# Side chains at the interface of a nanobody and an effector binding protein

The target was an integron-associated effector binding protein domain-containing protein. Its binding site combined helical surfaces with neighbouring loops and strands, offering both hydrophobic side chains and polar groups.

Target sequence: MFLNILASIRTNNFQDEHCIEKIQALWQEQEGAVKEAFAQGEPVYAVYHDYASDYKGDYSLSICRLTDGELYDFDTSEQTYQVFEADKEDSQAVLHAWQRIWQAEETGELHRDYTIDFEKYDPDQTVAVFVATQKH

Starting nanobody (VHH) sequence: EVQLVESGGGLVQAGGSLRLSCAASGFTYGYLYTGWYRQAPGKQRVVVASIRLFVLTYYPDSVKGRFTISRDNAKNTVYLQMNSLKPEDTAVYYCAKGRVAKGHPEEHWGQGTQVTVSS

A model of the two together, with the target as the first chain:
């Protein structure tokens, strides 16, 4: 699929003391655009990219929408993904999905490519995390 | 200190309405999830409405179309509007707030407010 960036930040989950504020501001600024996408029945993507290292390092986070145009910021069609669904009953479902991913990576059960990962937010209230996995 | 204060519970006749409020104090940025949960005697606590990322709402089928979650950013307050109430909606209702995805998880709960729907 092809994606275009609406807005971006650069942060670190463990070393940027402003990480939470940056993520909140990112989503707050895009509230209108996200509502418009959902009103059209379209998902919104939170794309993790430009990793400095593994999950402990710096990364960029972009809110994105689908595009069918010739100009795009991301192309996910060449990537293999493993999917981790977020539990709708869990108040911290997305965080816990990432913790399962990191735990699987640390135990060697998951081999991440660290290219482009994303969270998919559907209008039907489904949330899932897509993690790029190494080929062969 | 981070605190959630719930209000608006009480006794109501079947078919009636109530509005619950969850007022937050001592909070910093980053709590982009608010959920309303209920627990009937002898039952598990279950979500009945949630909002994340300012815009993404969720309702289970049992309350969809009857319950509405909303927020007032100026008052740092989240509401649950409950319409067409049924006896099976009788429960203690809890408000919870959670952080967006980040390292150490952090979750806060209110003390609960009783909602009783008479037939």
């Amino acid at each position: 699929m092809f994606l275009n960036i609406l807005a971006s930040i650069r942060t670190n989950n463990f070393q940027d003391e402003h990480c939470i504020e940056k993520i909140q501001a990112l989503w707050q600024e895009q509230e209108g655009a996200v509502k418009e996408a959902f009103a059209q029945g379209e998902p919104v993507y939170a794309v993790y990219h430009d990793y400095a290292s593994d999950y402990k390092g710096d990364y960029s986070l972009s809110i994105c929408r689908l595009t069918d145009g010739e100009l795009y910021d991301f192309d996910t069609s060449e990537q293999t993904y493993q999917v981790f669904e977020a539990d709708k009953e869990d108040s911290q479902a997305v965080l816990h999905a990432w913790q399962r991913i990191w735990q699987a990576e640390e135990t060697g059960e998951l081999h991440r490519d660290y290219t482009i990962d994303f969270e998919k937010y559907d209008p039907d209230q489904t949330v899932a995390v897509f993690v790029a996995t190494q080929k062969h | 200190e981070v605190q959630l204060v719930e209000s608006g519970g009480g006794l109501v006749q079947a078919g009636g309405s109530l509005r619950l409020s969850c007022a937050a104090s001592g909070f910093t940025y980053g709590y982009l999830y608010t959920g309303w949960y209920r627990q009937a005697p002898g039952k598990q606590r279950v979500v009945v409405a949630s909002i994340r990322l300012f815009v993404l709402t969720y309702y289970p089928d049992s309350v969809k179309g009857r319950f509405t979650i909303s927020r007032d950013n100026a008052k740092n307050t989240v509401y649950l509007q409950m319409n067409s109430l049924k006896p099976e909606d009788t429960a203690v209702y809890y408000c919870a707030k959670g952080r967006v995805a980040k390292g150490h998880p952090e979750e806060h709960w209110g003390q609960g407010t009783q909602v009783t729907v008479s037939s």

All structures and outcomes came from computation, and none was measured experimentally. Numbering ran sequentially along each chain, without an antibody scheme.

In the starting model, the binder's CDR1 lay against target E21 and Q24, and CDR2 covered target W27, F38, Y121 and Q125. CDR3 reached target N13, C19, I20 and the region from S91 to L95. Each step compared a variant with its parent, the best design up to that point.

## 1. Y33L/L56F/E107L

Binder Y33 in CDR1 had rested on target S91, to which binder E107 in CDR3 hydrogen-bonded. Binder L56 in CDR2 had packed against target F38, Y121 and Q125. With Y33L/L56F/E107L in the binder, predicted affinity fell. No reliable pose emerged, and the loss could not be assigned to any one substitution.

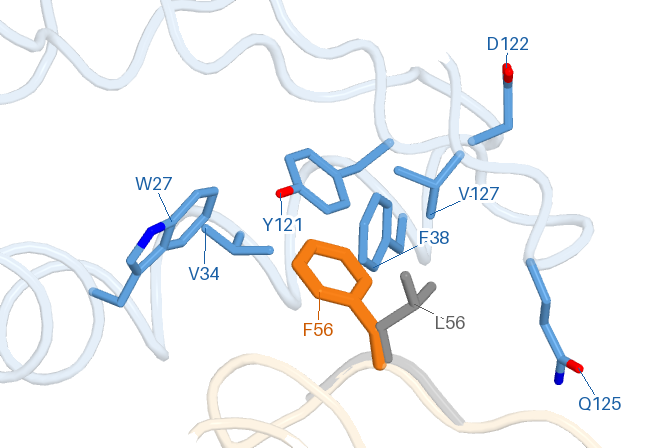
L56F is overlaid on the parent's pose near target F38, Y121 and Q125, with the old side chain gray, the new one orange and target residues blue. Only one of the repeated predictions is pictured each time, with dashes for its possible hydrogen bonds; the description keeps to bonds found in a majority of the models.

## 2. Y58D

In CDR2, binder Y58 had lain against target K88 and Q125, with a backbone hydrogen bond to the latter. Y58D, compared with the parent, was predicted to reduce affinity. The variant's placement was uncertain, but a short carboxylate probably could not replace the ring's packing surface.

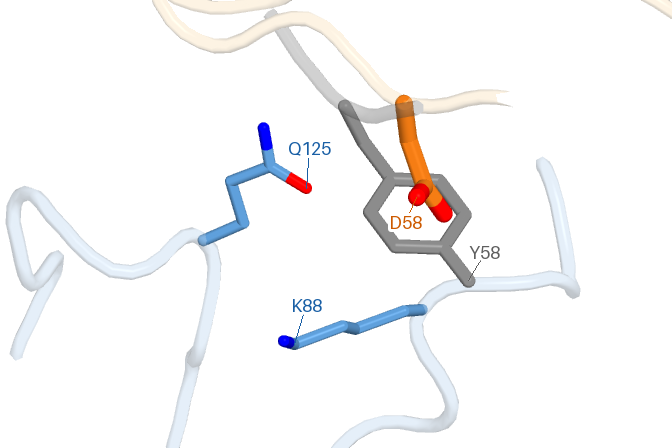
Y58D is shown beside target K88 and Q125.

## 3. G98R

Binder G98 in CDR3 had only grazed target S91 and Q92. The computed outcome for G98R was a binder likely looser than the parent. The model gave no dependable new contacts. Arginine may have been too large for a position previously without a side chain.

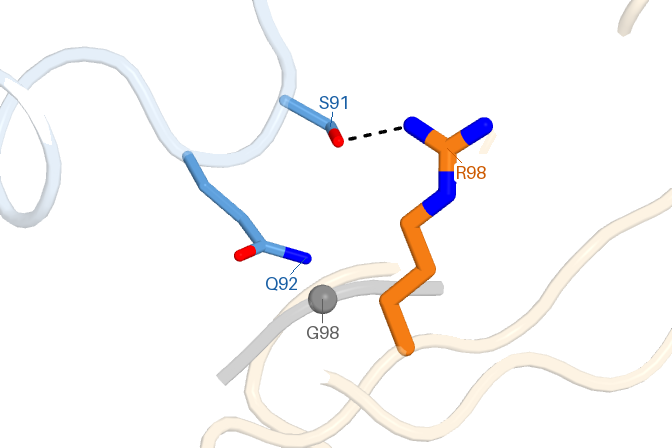
G98R is shown with target S91 and Q92.

## 4. Y29S

Binder Y29 in CDR1 had leaned on target E21 and Q24. With Y29S, the target was expected to be held about as tightly, and the parent was retained. Serine only brushed target I20, E21 and Q24, and binder Y58 lost its backbone hydrogen bond to target Q125. The ring at position 29 thus appeared dispensable.

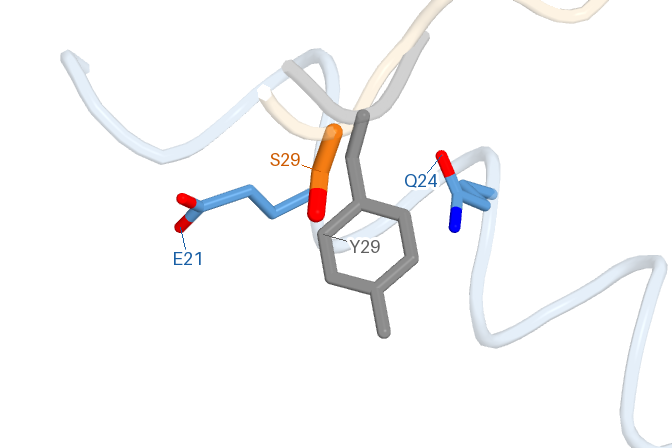
Y29S is shown beside target E21 and Q24.

## 5. Y29L

The same binder tyrosine, which had contacted target E21 and Q24, became leucine. Relative to the parent, Y29L was predicted to bind worse. Its pose was unresolved. Since serine had been tolerated, a wholly nonpolar, branched side chain may have suited these polar neighbours less well than either hydroxyl-bearing residue.

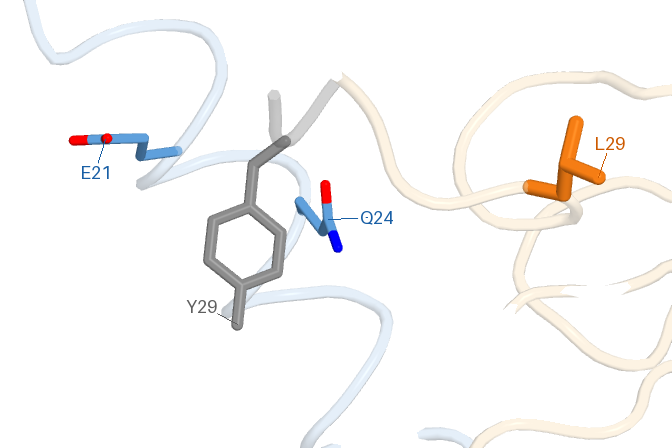
Y29L is overlaid on the parent's pose beside target E21 and Q24.

## 6. R52N/Y59I/G103D

In the binder's CDR2, R52 had lightly touched target D90, S91, A93, V94 and Y121, and Y59 had made a backbone hydrogen bond to target Q125. Binder G103 in CDR3 had skimmed target F14 and L95. When the binder carried R52N/Y59I/G103D, its modelled affinity dropped. Without a trustworthy pose, the cause remained unknown.

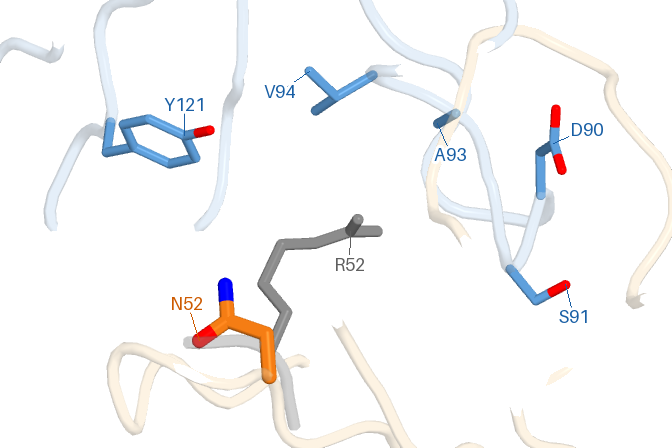
R52N is overlaid on the parent's pose among target D90, S91, A93, V94 and Y121.

## 7. L53G/V55E/E106Q

In CDR2, binder L53 had packed against target W27 and Y121, and binder V55 against target E31, V34 and K35. Binder E106 in CDR3 had formed a backbone hydrogen bond to target Q92. L53G/V55E/E106Q was predicted to lower affinity from the parent's level. The variant could not be placed reliably. Removing two hydrophobic side chains was a plausible cause, though neither change was isolated.

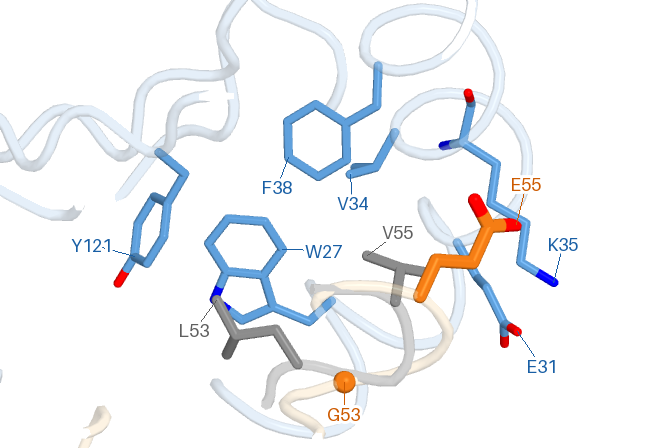
V55E and L53G are overlaid on the parent's pose near target W27, E31, V34, K35 and Y121.

## 8. Y58T

Threonine replaced binder Y58, the CDR2 ring against target K88 and Q125. For Y58T, the prediction was a looser binder than the parent. No convincing pose was found. Both aspartate and neutral threonine had now fared worse, suggesting that loss of the ring mattered beyond any effect of charge.

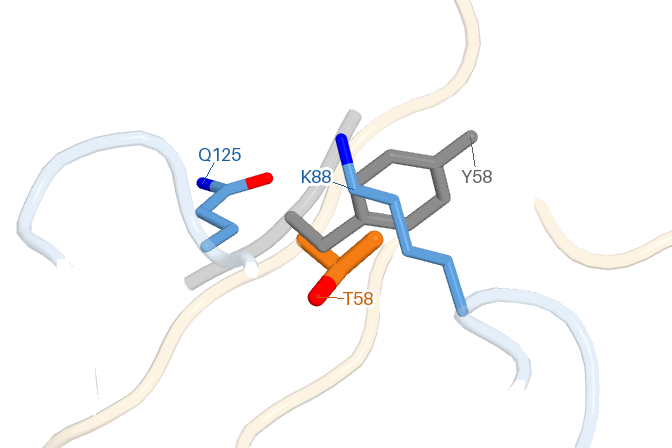
Y58T is shown beside target K88 and Q125.

## 9. R99V

Binder R99 in CDR3 had rested against target I20. With R99V, the target was predicted to be held far more tightly, and this variant became the parent.

Valine packed against target I20 and Q24. Binder L32 gained contact with target W27, binder L53 reached target F38, and framework Y37 gained a hydrogen bond to the target S91 backbone. Binder G30 lost its hydrogen bond to target Q24, while binder F54 and V55 lost packing on target Q24 and E31, respectively. A compact hydrophobic residue probably suited I20 better than a long charged one, and the scattered changes suggested that the whole interface had resettled.

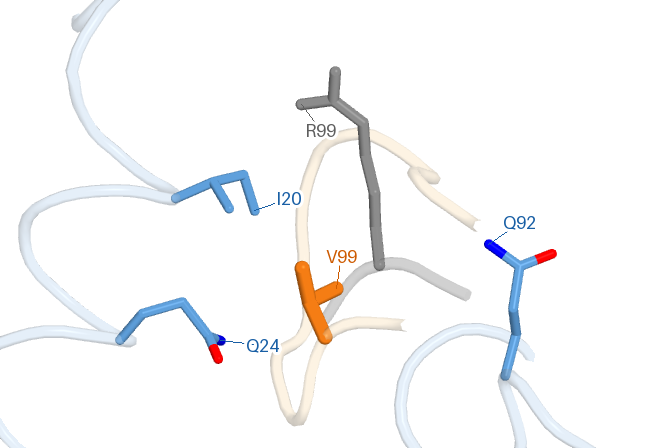
R99V is shown with target I20, Q24 and Q92.

## 10. Y33T/R52M/G103W

In the new parent, binder Y33 had contacted target S91, and binder R52 had hydrogen-bonded to the backbone of target K88 and D90. Binder G103 had grazed target N13, L95 and W102. Against this parent, Y33T/R52M/G103W was expected to bind worse.

Binder T33 made no stable contact, while M52 met target Y121 and V127. Binder W103 hydrogen-bonded to target N13 and packed against it, C19, I20 and W102. Binder Y37 gained packing on target S91 but lost its bonds to the E89 and S91 backbone, and binder Y29 left target I20. The lost hydrogen bonds may have outweighed the added packing.

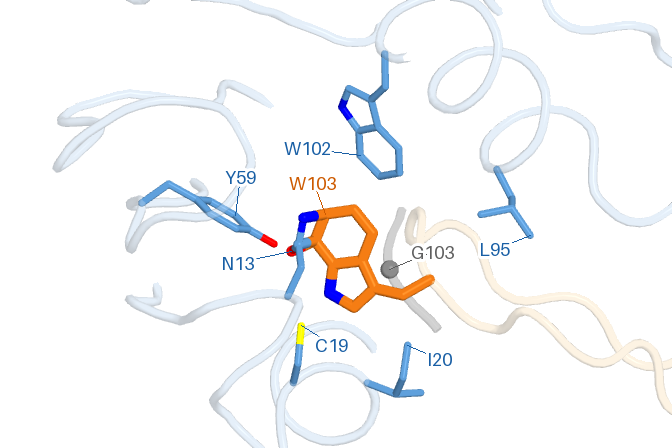
G103W is shown among target N13, C19, I20 and W102.

## 11. Y29L/K102G/E107D

Binder Y29 had covered target I20, E21 and Q24. In CDR3, binder K102 had lain against target Y48, Y59, W98 and W102, while binder E107 had hydrogen-bonded to target S91 and touched Q92. With Y29L/K102G/E107D in the binder, predicted affinity fell sharply.

Binder L29 had no lasting contact, G102 merely brushed target N13, and D107 kept only the packing on target Q92. Binder R52 and V100 gained packing elsewhere, but R52 lost its bond to target D90, and binder F54 and V99 left target K35 and I20, respectively. Several losses probably added up.

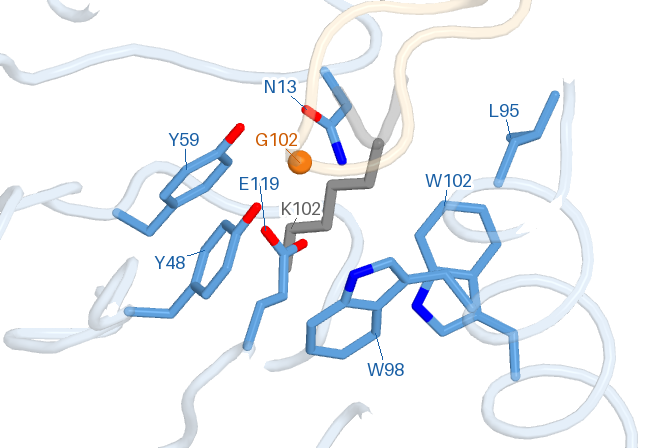
K102G is shown with target N13, Y48, Y59, W98 and W102.

## 12. K102D

Aspartate replaced binder K102, which had sat among target Y48, Y59, W98 and W102. K102D, compared with the parent, was predicted to reduce affinity. Only the packing on target Y48 and W98 remained. A carboxylate was probably costly to place among aromatic rings and near acidic target E119.

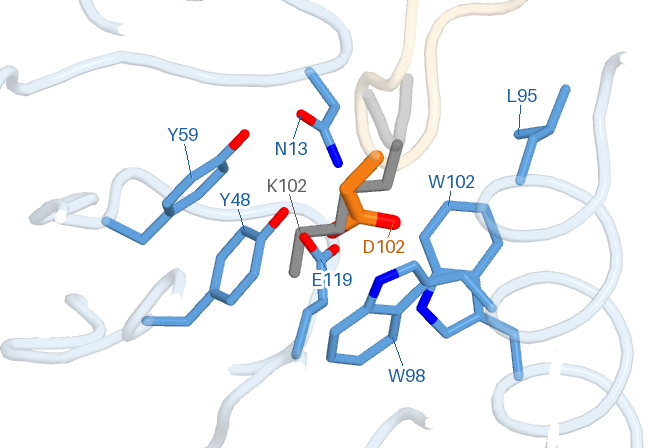
K102D is shown among target Y48, Y59, W98, W102 and E119.

## 13. V100F

Binder V100 in CDR3 had packed against target Y121 and made a backbone hydrogen bond to target Q24. The modelled outcome for V100F was a binder likely looser than the parent. Phenylalanine found no consistent contact, although binder Y37 gained packing on target S91. The ring may have been too bulky for valine's place, displacing this part of the loop.

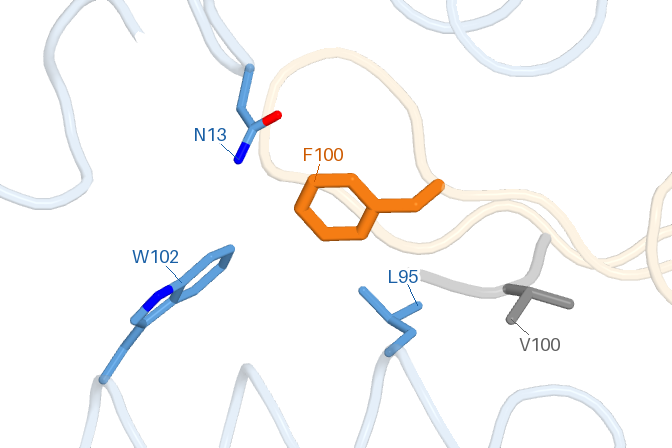
V100F is shown near target N13, L95 and W102, with the parent laid onto the variant's pose.

## 14. G30T/L53F/E107Y

Binder G30 in CDR1 had grazed target Q24, and binder L53 had nestled among target W27, F38 and Y121. Binder E107 had engaged target S91 and Q92. With G30T/L53F/E107Y, the target was expected to be held far more weakly. No credible pose resulted. Crowding at position 53 was one possibility, and loss of the glutamate's hydrogen bond another.

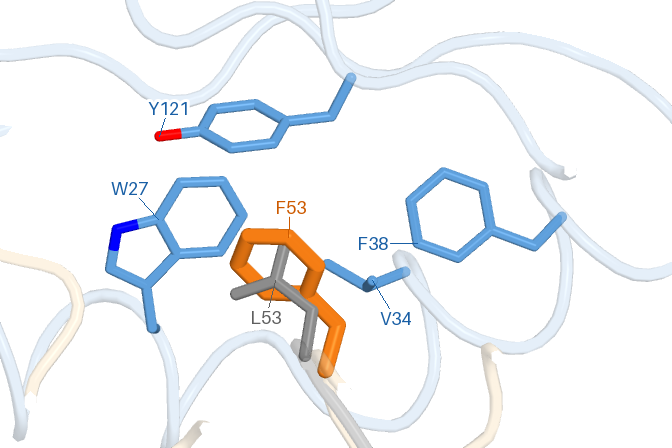
L53F is shown among target W27, V34, F38 and Y121.

## 15. Y31F/K102G/H104I

Binder Y31 in CDR1 had lightly touched target Q24. In CDR3, binder K102 had contacted target Y48, Y59, W98 and W102, and binder H104 had hydrogen-bonded to the target N13 backbone. Relative to the parent, Y31F/K102G/H104I was predicted to bind better, and all three substitutions were carried forward.

Binder F31 remained peripheral, G102 skimmed target Y48, V94, L95, W98 and E119, and I104 packed against target C19 and I20. Binder E106 also reached target I20. Binder Y37 gained packing on target S91 but lost its bond to E89, and binder L32 left target Q24. Isoleucine's hydrophobic contact was a plausible contributor, though it was not tested alone. K102G had also appeared in step 11, so its own effect remained unclear.

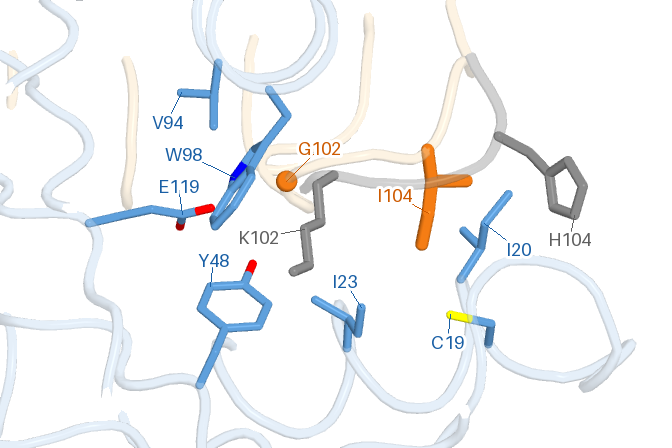
K102G and H104I are shown with target C19, I20, Y48 and W98.

## 16. G30T/L53Y/T57N

Binder G30 and T57, the latter in CDR2, had made backbone hydrogen bonds to target Q24 and Q125, respectively. Binder L53 had remained among target W27, F38 and Y121. When the binder carried G30T/L53Y/T57N, its computed affinity dropped steeply. The pose was indeterminate. As in step 14, G30T accompanied an aromatic residue at position 53, so their effects could not be separated.

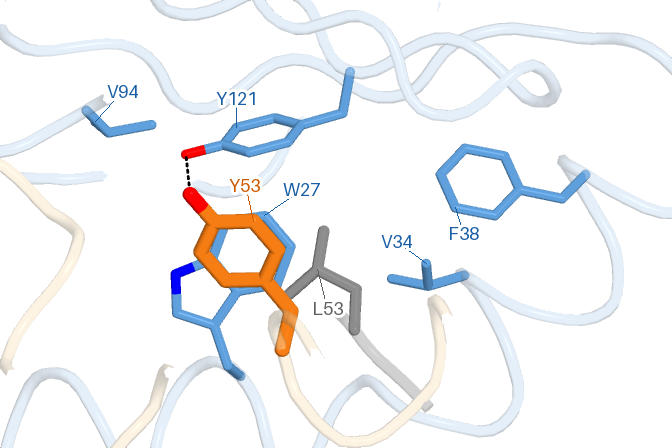
L53Y is shown among target W27, F38, V94 and Y121.

## 17. P105G

Binder P105 in CDR3 had rested on target L95. P105G was predicted to enhance affinity over the parent, and it was carried forward. Glycine only brushed target I20, Q92 and L95. Binder Y37 regained its bond to the target E89 backbone, while binder E106 left target I20. Local packing did not explain the gain, but removing proline's backbone constraint may have let the loop settle more favorably.

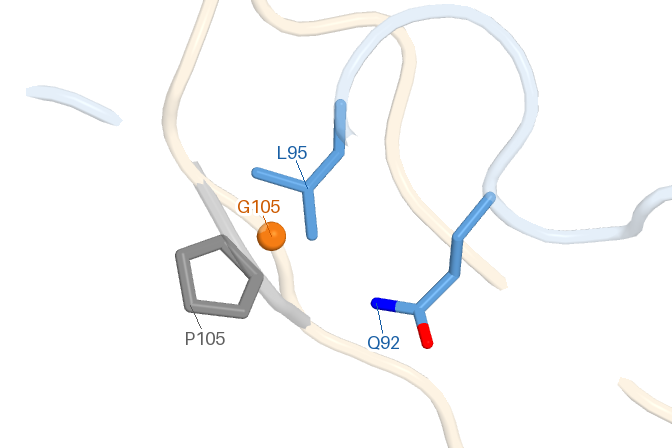
P105G is shown beside target Q92 and L95.

## 18. G103R

Binder G103 had made only glancing contact with target N13, L95, W98 and W102. With G103R, the target was predicted to be held more weakly, so the parent was retained. Arginine packed against target Y48, Y59, W98 and W102, but binder V99 lost its packing on target I20. Together with the mixed variants containing G103D and G103W, this suggested that the loop benefited from glycine's small size or flexibility.

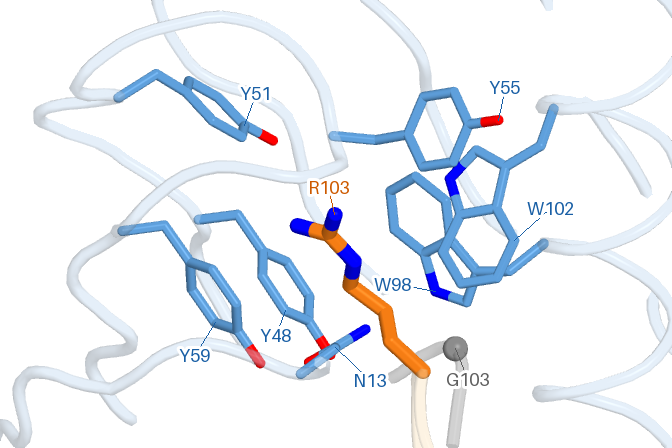
G103R is shown among target Y48, Y59, W98 and W102.

## The best design and what the predictions favored

The best design, from step 17, carried Y31F/R99V/K102G/H104I/P105G. It was predicted to bind far better than the start, and its interface was modelled with confidence.

Final sequence: EVQLVESGGGLVQAGGSLRLSCAASGFTYGFLYTGWYRQAPGKQRVVVASIRLFVLTYYPDSVKGRFTISRDNAKNTVYLQMNSLKPEDTAVYYCAKGVVAGGIGEEHWGQGTQVTVSS

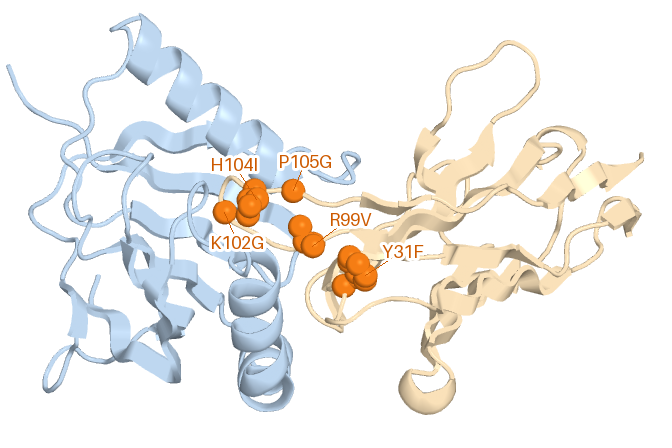
The final complex is shown with the target pale blue, the binder pale orange and the side chains that differ from the start as orange spheres.

In the binder's CDR3, the predictions favored aliphatic residues against the target's C19 to Q24 stretch: valine at 99 most clearly and, less certainly, isoleucine at 104. Valine was preferred to phenylalanine at 100, against target Y121. Glycine suited 103 and 105 and was accommodated at 102, where the final model showed a backbone hydrogen bond to target Y48.

In CDR2, the favored design kept hydrophobic L53, F54, V55 and L56 over the target surface around W27, V34, F38 and Y121, and an aromatic Y58 against target K88 and E89. The target's K88 to Q92 loop took polar partners, with hydrogen bonds from binder Y37, R52, Y58 and E107. Apart from Y58, these positions were not tested singly.

The predictions argued against arginine at binder 98, 99 or 103, aspartate at 102, leucine at 29, a large ring at 100 and short side chains at 58. Aromatic residues at 53 and threonine at 30 were suspect, though seen only in combination. Overall, they favored moderately sized hydrophobic side chains, a glycine-rich CDR3 and preserved hydrogen bonds to the target's loop backbone.